The target is peptide methionine sulfoxide reductase from Campylobacterota, or possibly one domain of it: MNDTEFYTKLLALPNGANDVRYLDKWYLLRKETLLDGKLLKVYAQELGGNDIISGNYYPTMKNGMLKPCEMSDKKVIDFVLHAKAI

The starting design is a minibinder of 92 residues: ENFSEEEMLRVAKKMAEENPKFKEAYEILKNYFKNGKYVSKAKEAAFEFYEYLINLVERNPSLKEKYAYYIDVFESLLEKVEDEEEEEERRQ

A model of the two together, with the target as the first chain:
């Protein structure tokens, strides 16, 4: 995982509930920044489908730790790197 | 903040006494501090404590003040093990 690129993209996604475009589909993204930035929560649900993106990110001083919820790191990383808010 | 190894271990031991699931993580940290080896295992163990605390206070905001010091301790420990892990990667 490229922590610098991932974290930069994660921060660029808007906080709160927003529609995003990912792989030619629409997702409702809910991104929360909690505990003064110690925890970033990502949850996205495909609109009109069954796909779910879910994970917690814990930025540490140098590197962060991504903890997906019952899915691969890759799935969450690919979403964060490529989802576009409009 | 600079926390001594003794203080970091004291905090980890206290948490393992309160919740037995942390006994293995505490022993990993104790071994790391004693022997100066297995920094990746120590990082994972330190993060286990940190993740638990962050989720605990997120779900129970009234506990934020009670565990703020603990969170600070494990943030310091994570920074320490990350620095050491990067140094080991450079020497290979």
């Amino acid at each position: 995982m490229n922590d610098t690129e991932f974290y930069t993209k994660l921060l660029a996604l808007p906080n709160g509930a927003n529609d995003v475009r990912y792989l030619d589909k629409w997702y409702l993204l809910r991104k929360e920044t909690l505990l003064d930035g110690k925890l970033l929560k990502v949850y996205a649900q495909e609109l009109g489908g069954n796909d779910i993106i879910s994970g917690n990110y814990y930025p540490t001083m140098k590197n962060g730790m991504l903890k997906p919820c019952e899915m691969s790191d890759k799935k969450v990383i690919d979403f964060v790197l490529h989802a576009k808010a409009i | 903040e600079n926390f001594s190894e003794e203080e970091m271990l004291r905090v980890a031991k206290k948490m393992a006494e309160e919740n037995p699931k942390f006994k293995e993580a505490y022993e990993i940290l104790k071994n790391y501090f004693k022997n100066g080896k297995y920094v990746s295992k120590a990082k994972e163990a330190a993060f286990e404590f940190y993740e638990y605390l962050i989720n605990l206070v997120e779900r129970n905001p009234s506990l934020k003040e009670k565990y703020a010091y603990y969170i600070d301790v494990f943030e310091s420990l994570l920074e320490k093990v990350e620095d050491e892990e990067e140094e080991e990667e450079r020497r290979q």

The site spans strands and loops of the target. The strands supply Leu34, Lys38, Leu39, Lys41, Asn56, Tyr58, Pro59, Met65 and Lys67, and the loops supply Leu35 and the stretch from Thr60 to Asn63. The binder lays its third helix across the leucines and Tyr58, while acidic residues on its fourth helix meet the target's Lys38 and Lys62.

Every structure and binding outcome here comes from computation, and none has been measured. Each candidate is compared with the reference, the best design up to that point.

Is serine in place of the binder's Asn31 predicted to enhance affinity, harm it or be neutral? Neutral. This position lies on helix 2, and neither side chain makes lasting contact with the target. One small polar residue replaces another away from the interface, and the starting design remains the reference.

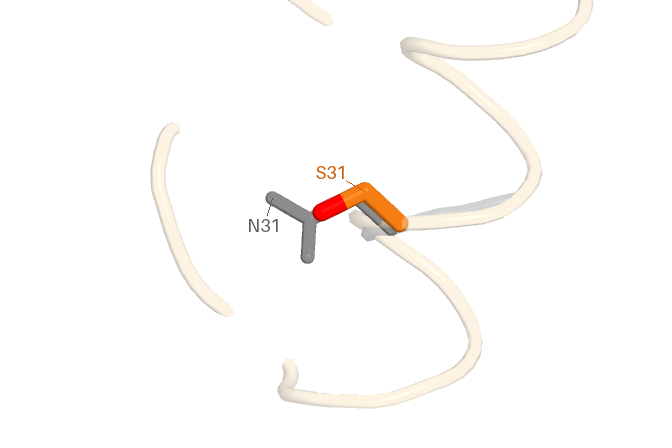
Serine in place of Asn31, with no target residue near enough to draw; close-ups show the old side chain in gray, the new one in orange and target residues in blue. Here and below, any dashes link polar atoms that lie close in one sampled model; the text counts only contacts that most of the models share.

Does asparagine in place of the binder's Asp83 improve recognition of the target? No, predicted recognition is about the same. On helix 4, Asp83 forms a salt bridge with the target's Lys62, and the uncharged asparagine makes a hydrogen bond to it instead. The charge seems dispensable, perhaps because the binder's Glu86 also pairs with that lysine. The reference keeps Asp83.

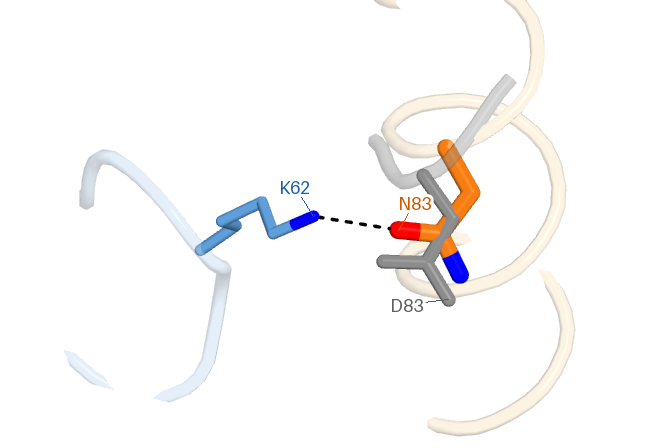
Asparagine in place of Asp83, with the target's Lys62.

How does methionine in place of the binder's Glu51 rate as a change to binding? Beneficial, by the prediction. Glu51, on helix 3, rests against the target's Tyr58 and Lys67 without forming a salt bridge. Methionine keeps both contacts and reaches the target's Met65 too. Nearby, the binder's Asn55 now leans on Tyr58, while its Phe47 loses touch with Lys67.

An aromatic ring, a methionine and the hydrocarbon stem of a lysine make a fairly greasy surface, which probably suits a flexible nonpolar side chain better than a carboxylate. This candidate becomes the reference.

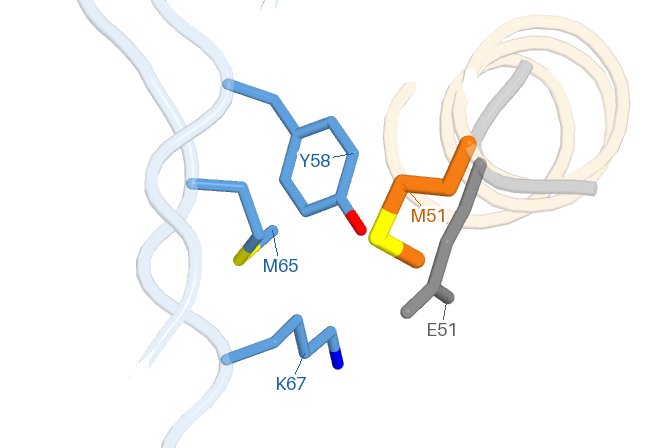
Methionine in place of Glu51, with the target's Tyr58, Met65 and Lys67.

Is the effect of tyrosine in place of the binder's Phe47 positive, negative or null? Null, in computed affinity. In the current reference, this helix 3 phenylalanine lies against the target's Thr60 and Met65. Tyrosine keeps that packing, extends it to the target's Gly64, and hydrogen bonds to Thr60 and the Gly64 backbone. The binder's Glu82 also comes to touch the target's Asn63.

The new hydrogen bonds may merely repay the cost of pulling a hydroxyl out of water. Phe47 stays.

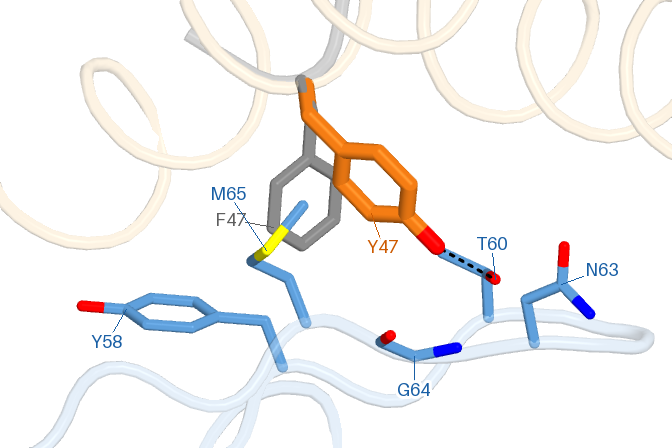
Tyrosine in place of Phe47, with the target's Tyr58, Thr60, Asn63, Gly64 and Met65.

Would tryptophan in place of the binder's Ile54, together with proline in place of Glu58, be enhancing, neutral or detrimental? Strongly detrimental to predicted binding. In the reference, Ile54 nestles against the target's Lys38, Leu39 and Tyr58. One turn along helix 3, Glu58 touches the target's Leu34 and Leu39 and forms a salt bridge with Lys41.

The candidate cannot be placed reliably on the target, so its contacts are unknown. Tryptophan may be too bulky, and proline removes the charge and tends to disrupt a helix. Either could be responsible, and neither is kept.

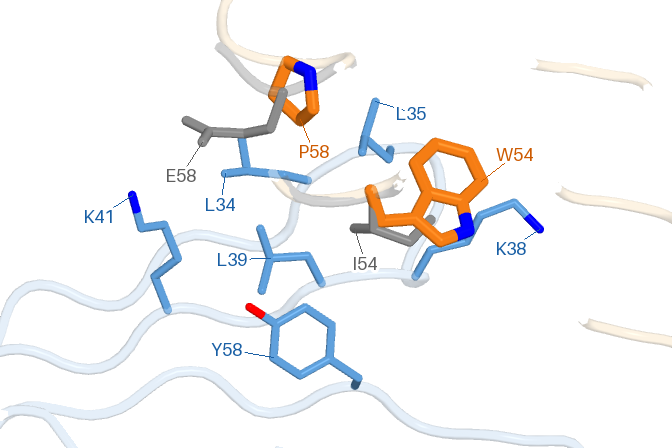
Tryptophan in place of Ile54 and proline in place of Glu58, laid onto the earlier design's pose, with the target's Leu34, Leu35, Lys38, Leu39, Lys41 and Tyr58.

Do aspartate in place of the binder's Met51 and glutamine in place of Asn55 improve recognition? No, modelled recognition is far worse. Asp51 gains a hydrogen bond to the target's Tyr58 and a salt bridge with Lys67, but gives up methionine's packing against Tyr58 and Met65. Asn55 both hydrogen bonds to Tyr58 and rests on it, whereas Gln55 only grazes Tyr58 and Lys67.

Contacts shift beyond these helix 3 positions as well. The binder's Phe47, Tyr50 and Lys64 pick up the target's Met61, Thr60 and Asp36, respectively, while its Val57 leaves Leu35 and its Glu82 loses a hydrogen bond to Thr60. The new polar contacts apparently cannot replace a close fit around Tyr58, though the blame cannot be divided between the swaps. The reference stands.

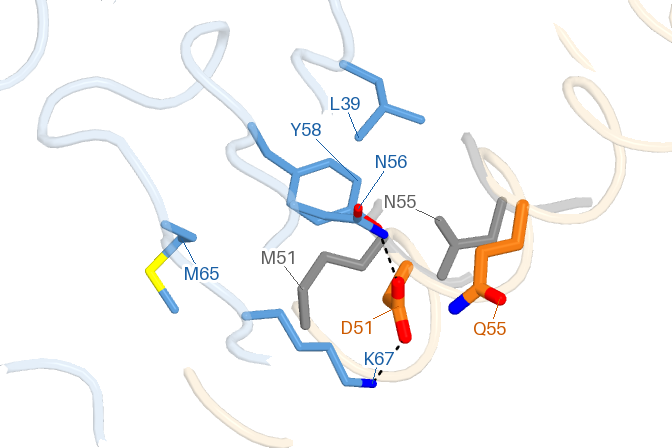
Aspartate in place of Met51 and glutamine in place of Asn55, with the target's Leu39, Asn56, Tyr58, Met65 and Lys67.

How do isoleucine in place of the binder's Phe47 and aspartate in place of Glu75 rate? Very harmful, most likely, as the prediction yields no dependable bound arrangement. In the reference, Phe47 covers the target's Thr60 and Met65, and Glu75 reaches from helix 4 to form a salt bridge with Lys38. Both replacements are shorter and less favorable in a helix. Lost reach is a plausible cause at either position, and both swaps are dropped.

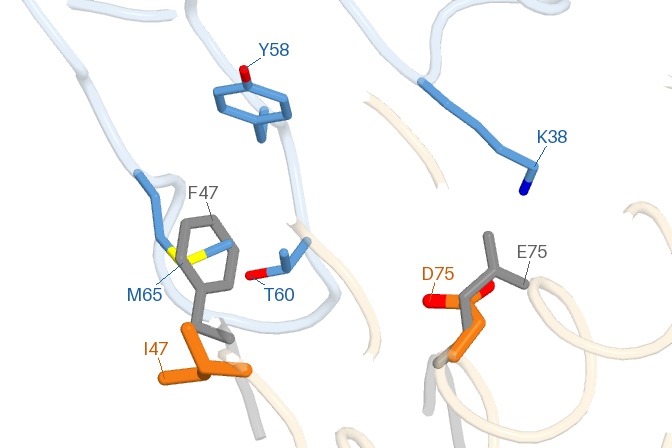
Isoleucine in place of Phe47 and aspartate in place of Glu75, with the target's Lys38, Tyr58, Thr60 and Met65.

Do methionine in place of the binder's Phe47 and aspartate in place of Asn55 have a positive, negative or null effect on affinity? Positive, as modelled. Met47 keeps phenylalanine's contacts with the target's Thr60 and Met65 and adds Tyr58. Asp55 does what asparagine does, lying against Tyr58 and hydrogen bonding to it.

Methionine's long, flexible chain may follow this surface more closely than a rigid ring. Aspartate retains asparagine's size, and its charge may suit a site rich in lysine, though it forms no salt bridge. Neither swap can be credited alone, and both enter the new reference.

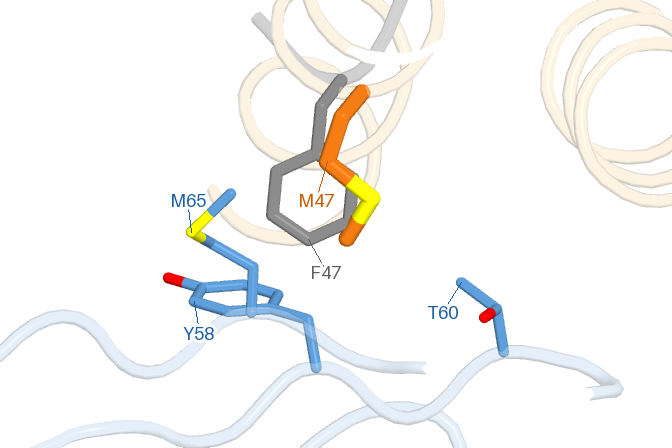
Methionine in place of Phe47, with the target's Tyr58, Thr60 and Met65.

Are alanine in place of the binder's Val57 and aspartate in place of Tyr70 enhancing, neutral or detrimental as a pair? Neutral for predicted affinity. On helix 3, alanine still touches the target's Leu35 as valine does, and the binder's Ile54 and Lys64 now meet that leucine too, possibly making up for the smaller side chain. Position 70, on helix 4, has no stable target contact with either residue. Neither swap is carried forward.

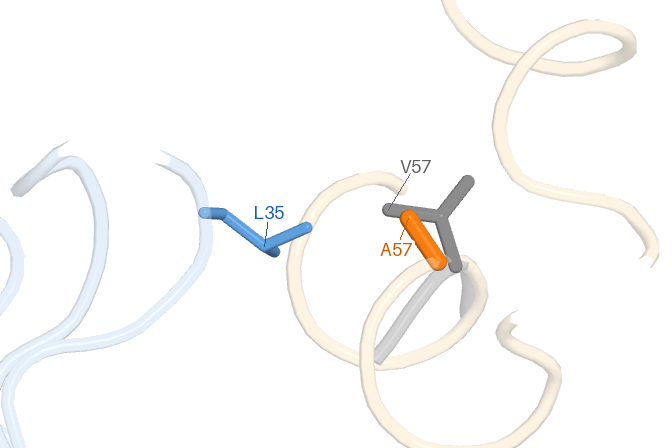
Alanine in place of Val57, with the target's Leu35.

Do glutamate in place of the binder's Tyr50 and methionine in place of Glu82 improve recognition? No, predicted recognition falls sharply, and no convincing complex emerges. In the reference, Tyr50 on helix 3 only brushes the target's Lys38 and Pro59. Glu82 on helix 4 is much more involved, hydrogen bonding to Thr60 and the Lys62 backbone while lying against Lys62 and Asn63.

Methionine cannot reproduce those hydrogen bonds, which makes it a natural suspect. But replacing an aromatic ring with a charge at position 50 could also unsettle the binder. The reference is unchanged.

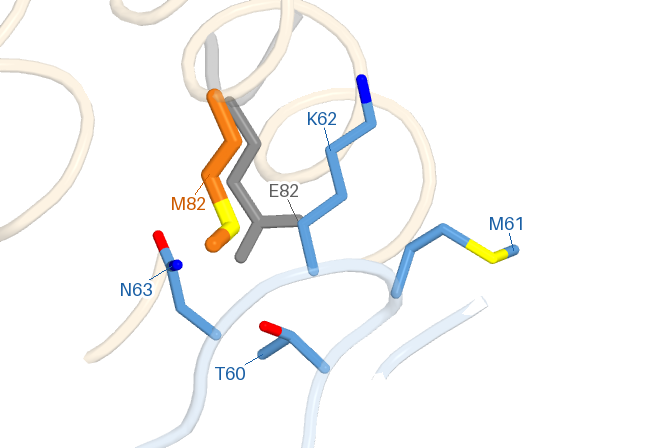
Methionine in place of Glu82, laid onto the earlier design's pose, with the target's Thr60, Met61, Lys62 and Asn63.

How does serine in place of the binder's Asn31 rate on the present reference? Neutral, most likely, going by the prediction. The changes on helix 3 have not brought this helix 2 position into play, and both side chains still stay clear of the target. Asn31 remains.

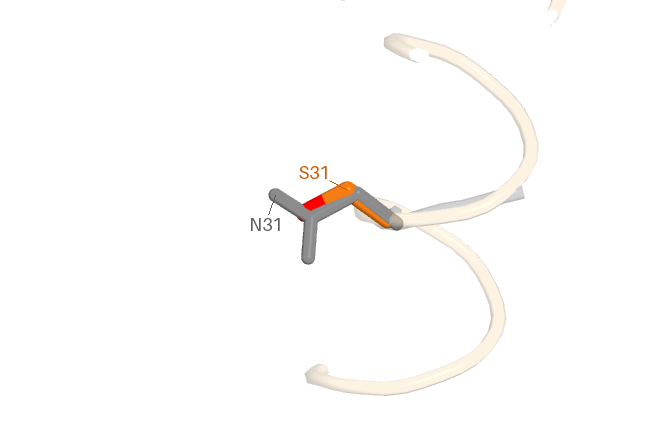
Serine in place of Asn31, with no target residue within drawing distance.

Is the effect of tyrosine in place of the binder's Glu44 positive, negative or null? Null, as far as computed affinity goes. Glu44, on helix 3, has no persistent contact with the target, whereas tyrosine reaches its Met65. A ring against a methionine is reasonable chemistry, but it may add little when the binder's Met47 and Met51 already cover that residue. The swap is not adopted.

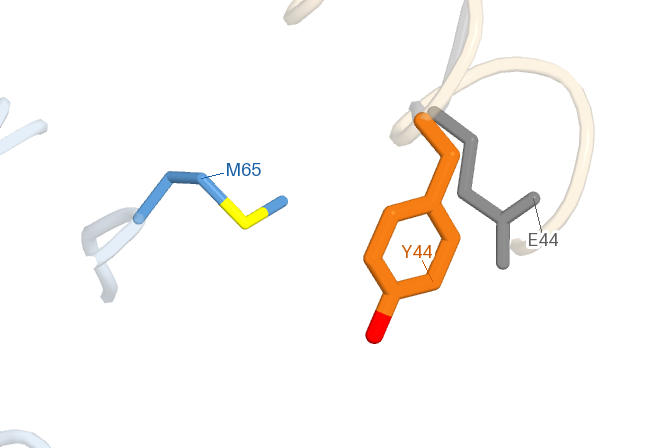
Tyrosine in place of Glu44, with the target's Met65.

Does leucine in place of the binder's Ile54 enhance affinity, harm it or leave it alone? It leaves predicted affinity about where it is. Leucine holds on to the target's Lys38 and Tyr58 and trades Leu39 for Leu35, while the binder's Glu86 adds packing against Lys62. This helix 3 position seems to accept either branching pattern in a nonpolar side chain of this size. Ile54 stays.

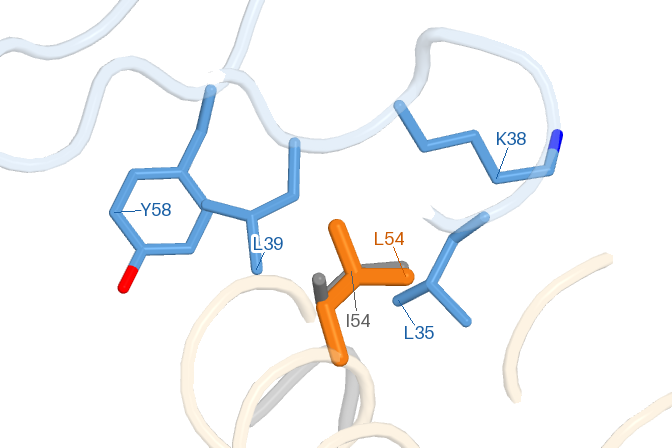
Leucine in place of Ile54, with the target's Leu35, Lys38, Leu39 and Tyr58.

Does leucine in place of the binder's Val81 improve recognition? No, modelled recognition is essentially unaffected. Although position 81 adjoins Glu82 on helix 4, neither valine nor leucine engages the target consistently, so the extra carbon has no evident role in binding. The reference keeps valine.

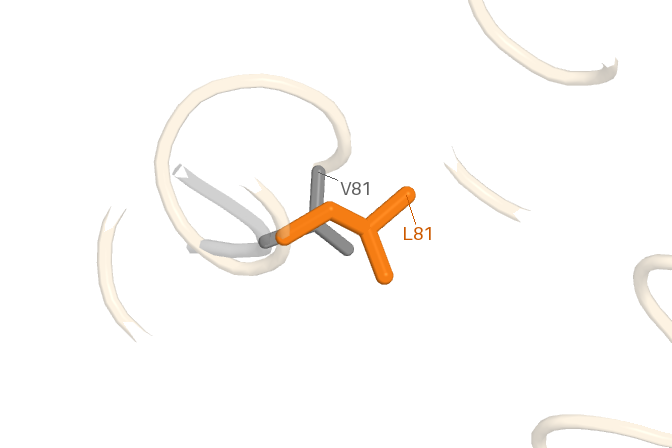
Leucine in place of Val81, with no target residue close enough to show.

How do glutamine in place of the binder's Glu75 and aspartate in place of Glu82 rate? Very harmful to expected binding. Gln75 loses the salt bridge with the target's Lys38 and scarcely reaches it. Asp82 still touches Lys62, but loses the hydrogen bonds to Thr60 and the Lys62 backbone, along with the contact to Asn63.

One swap keeps length and removes charge, and the other keeps charge and removes length. Together they appear to loosen the hold of helix 4. This fits the earlier losses involving these positions, although neither glutamate is ever changed alone. Both glutamates stay.

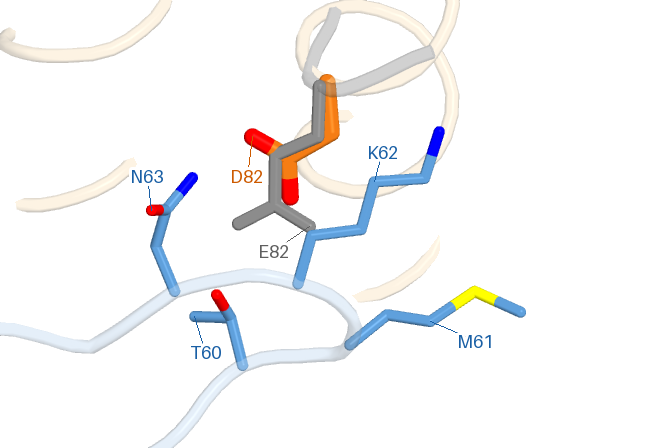
Aspartate in place of Glu82, with the target's Thr60, Met61, Lys62 and Asn63.

Is the effect of lysine in place of the binder's Glu24 positive, negative or null? Null for predicted affinity. The charge reverses, but on helix 2, where neither residue holds a contact with the target. The reference keeps Glu24.

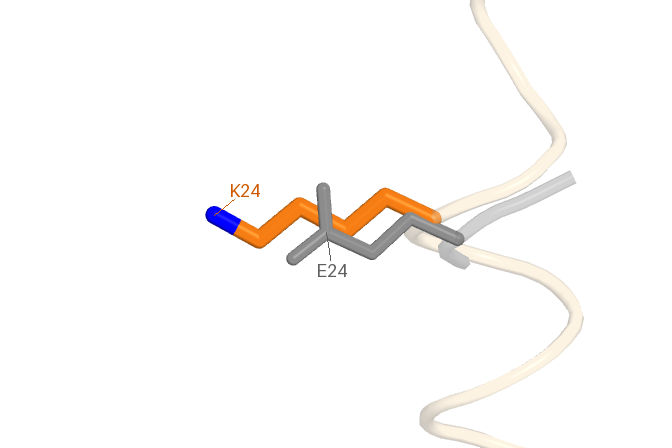
Lysine in place of Glu24, with no target residue near enough to appear.

The best design overall carries Met47, Met51 and Asp55, and is predicted to bind far better than the start, with a confidently modelled interface: ENFSEEEMLRVAKKMAEENPKFKEAYEILKNYFKNGKYVSKAKEAAMEFYMYLIDLVERNPSLKEKYAYYIDVFESLLEKVEDEEEEEERRQ

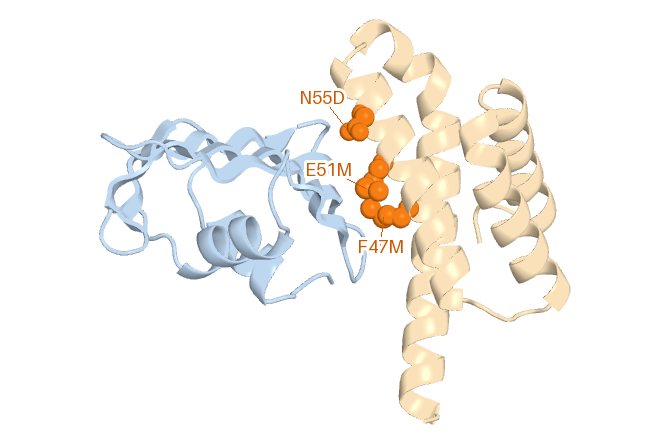
The whole final complex, with the target in pale blue, the binder in pale orange and the side chains that differ from the start as orange spheres.

The predictions favor a binder that covers the target's Tyr58 and Met65 with flexible nonpolar side chains. Methionine at binder position 51 is the one gain traced to a single swap. Methionine at 47 and aspartate at 55, a short hydrogen bond partner for Tyr58, are favored as a pair. Position 54 suits isoleucine or leucine against the target's Lys38, Tyr58 and neighboring leucines, and a small nonpolar residue at 57 appears enough for Leu35.

Around that patch, the predictions favor keeping the binder's glutamates: Glu58 for the target's Lys41, Glu75 for Lys38, and Glu82 for the loop from Thr60 to Asn63. The binder's Asp83 and Glu86 pair with Lys62, though asparagine serves as well at 83. In the final model, its Lys43 also hydrogen bonds to Asn63 and its Ile71 rests on Lys38, contacts that no swap probes.

The changes to avoid, each predicted only within a pair of swaps, are shortening or neutralizing the glutamates at 75 and 82, putting tryptophan at 54 with proline at 58, putting isoleucine at 47 or glutamate at 50, and combining aspartate at 51 with glutamine at 55. Added contacts at the rim and swaps away from the interface bring no predicted gain.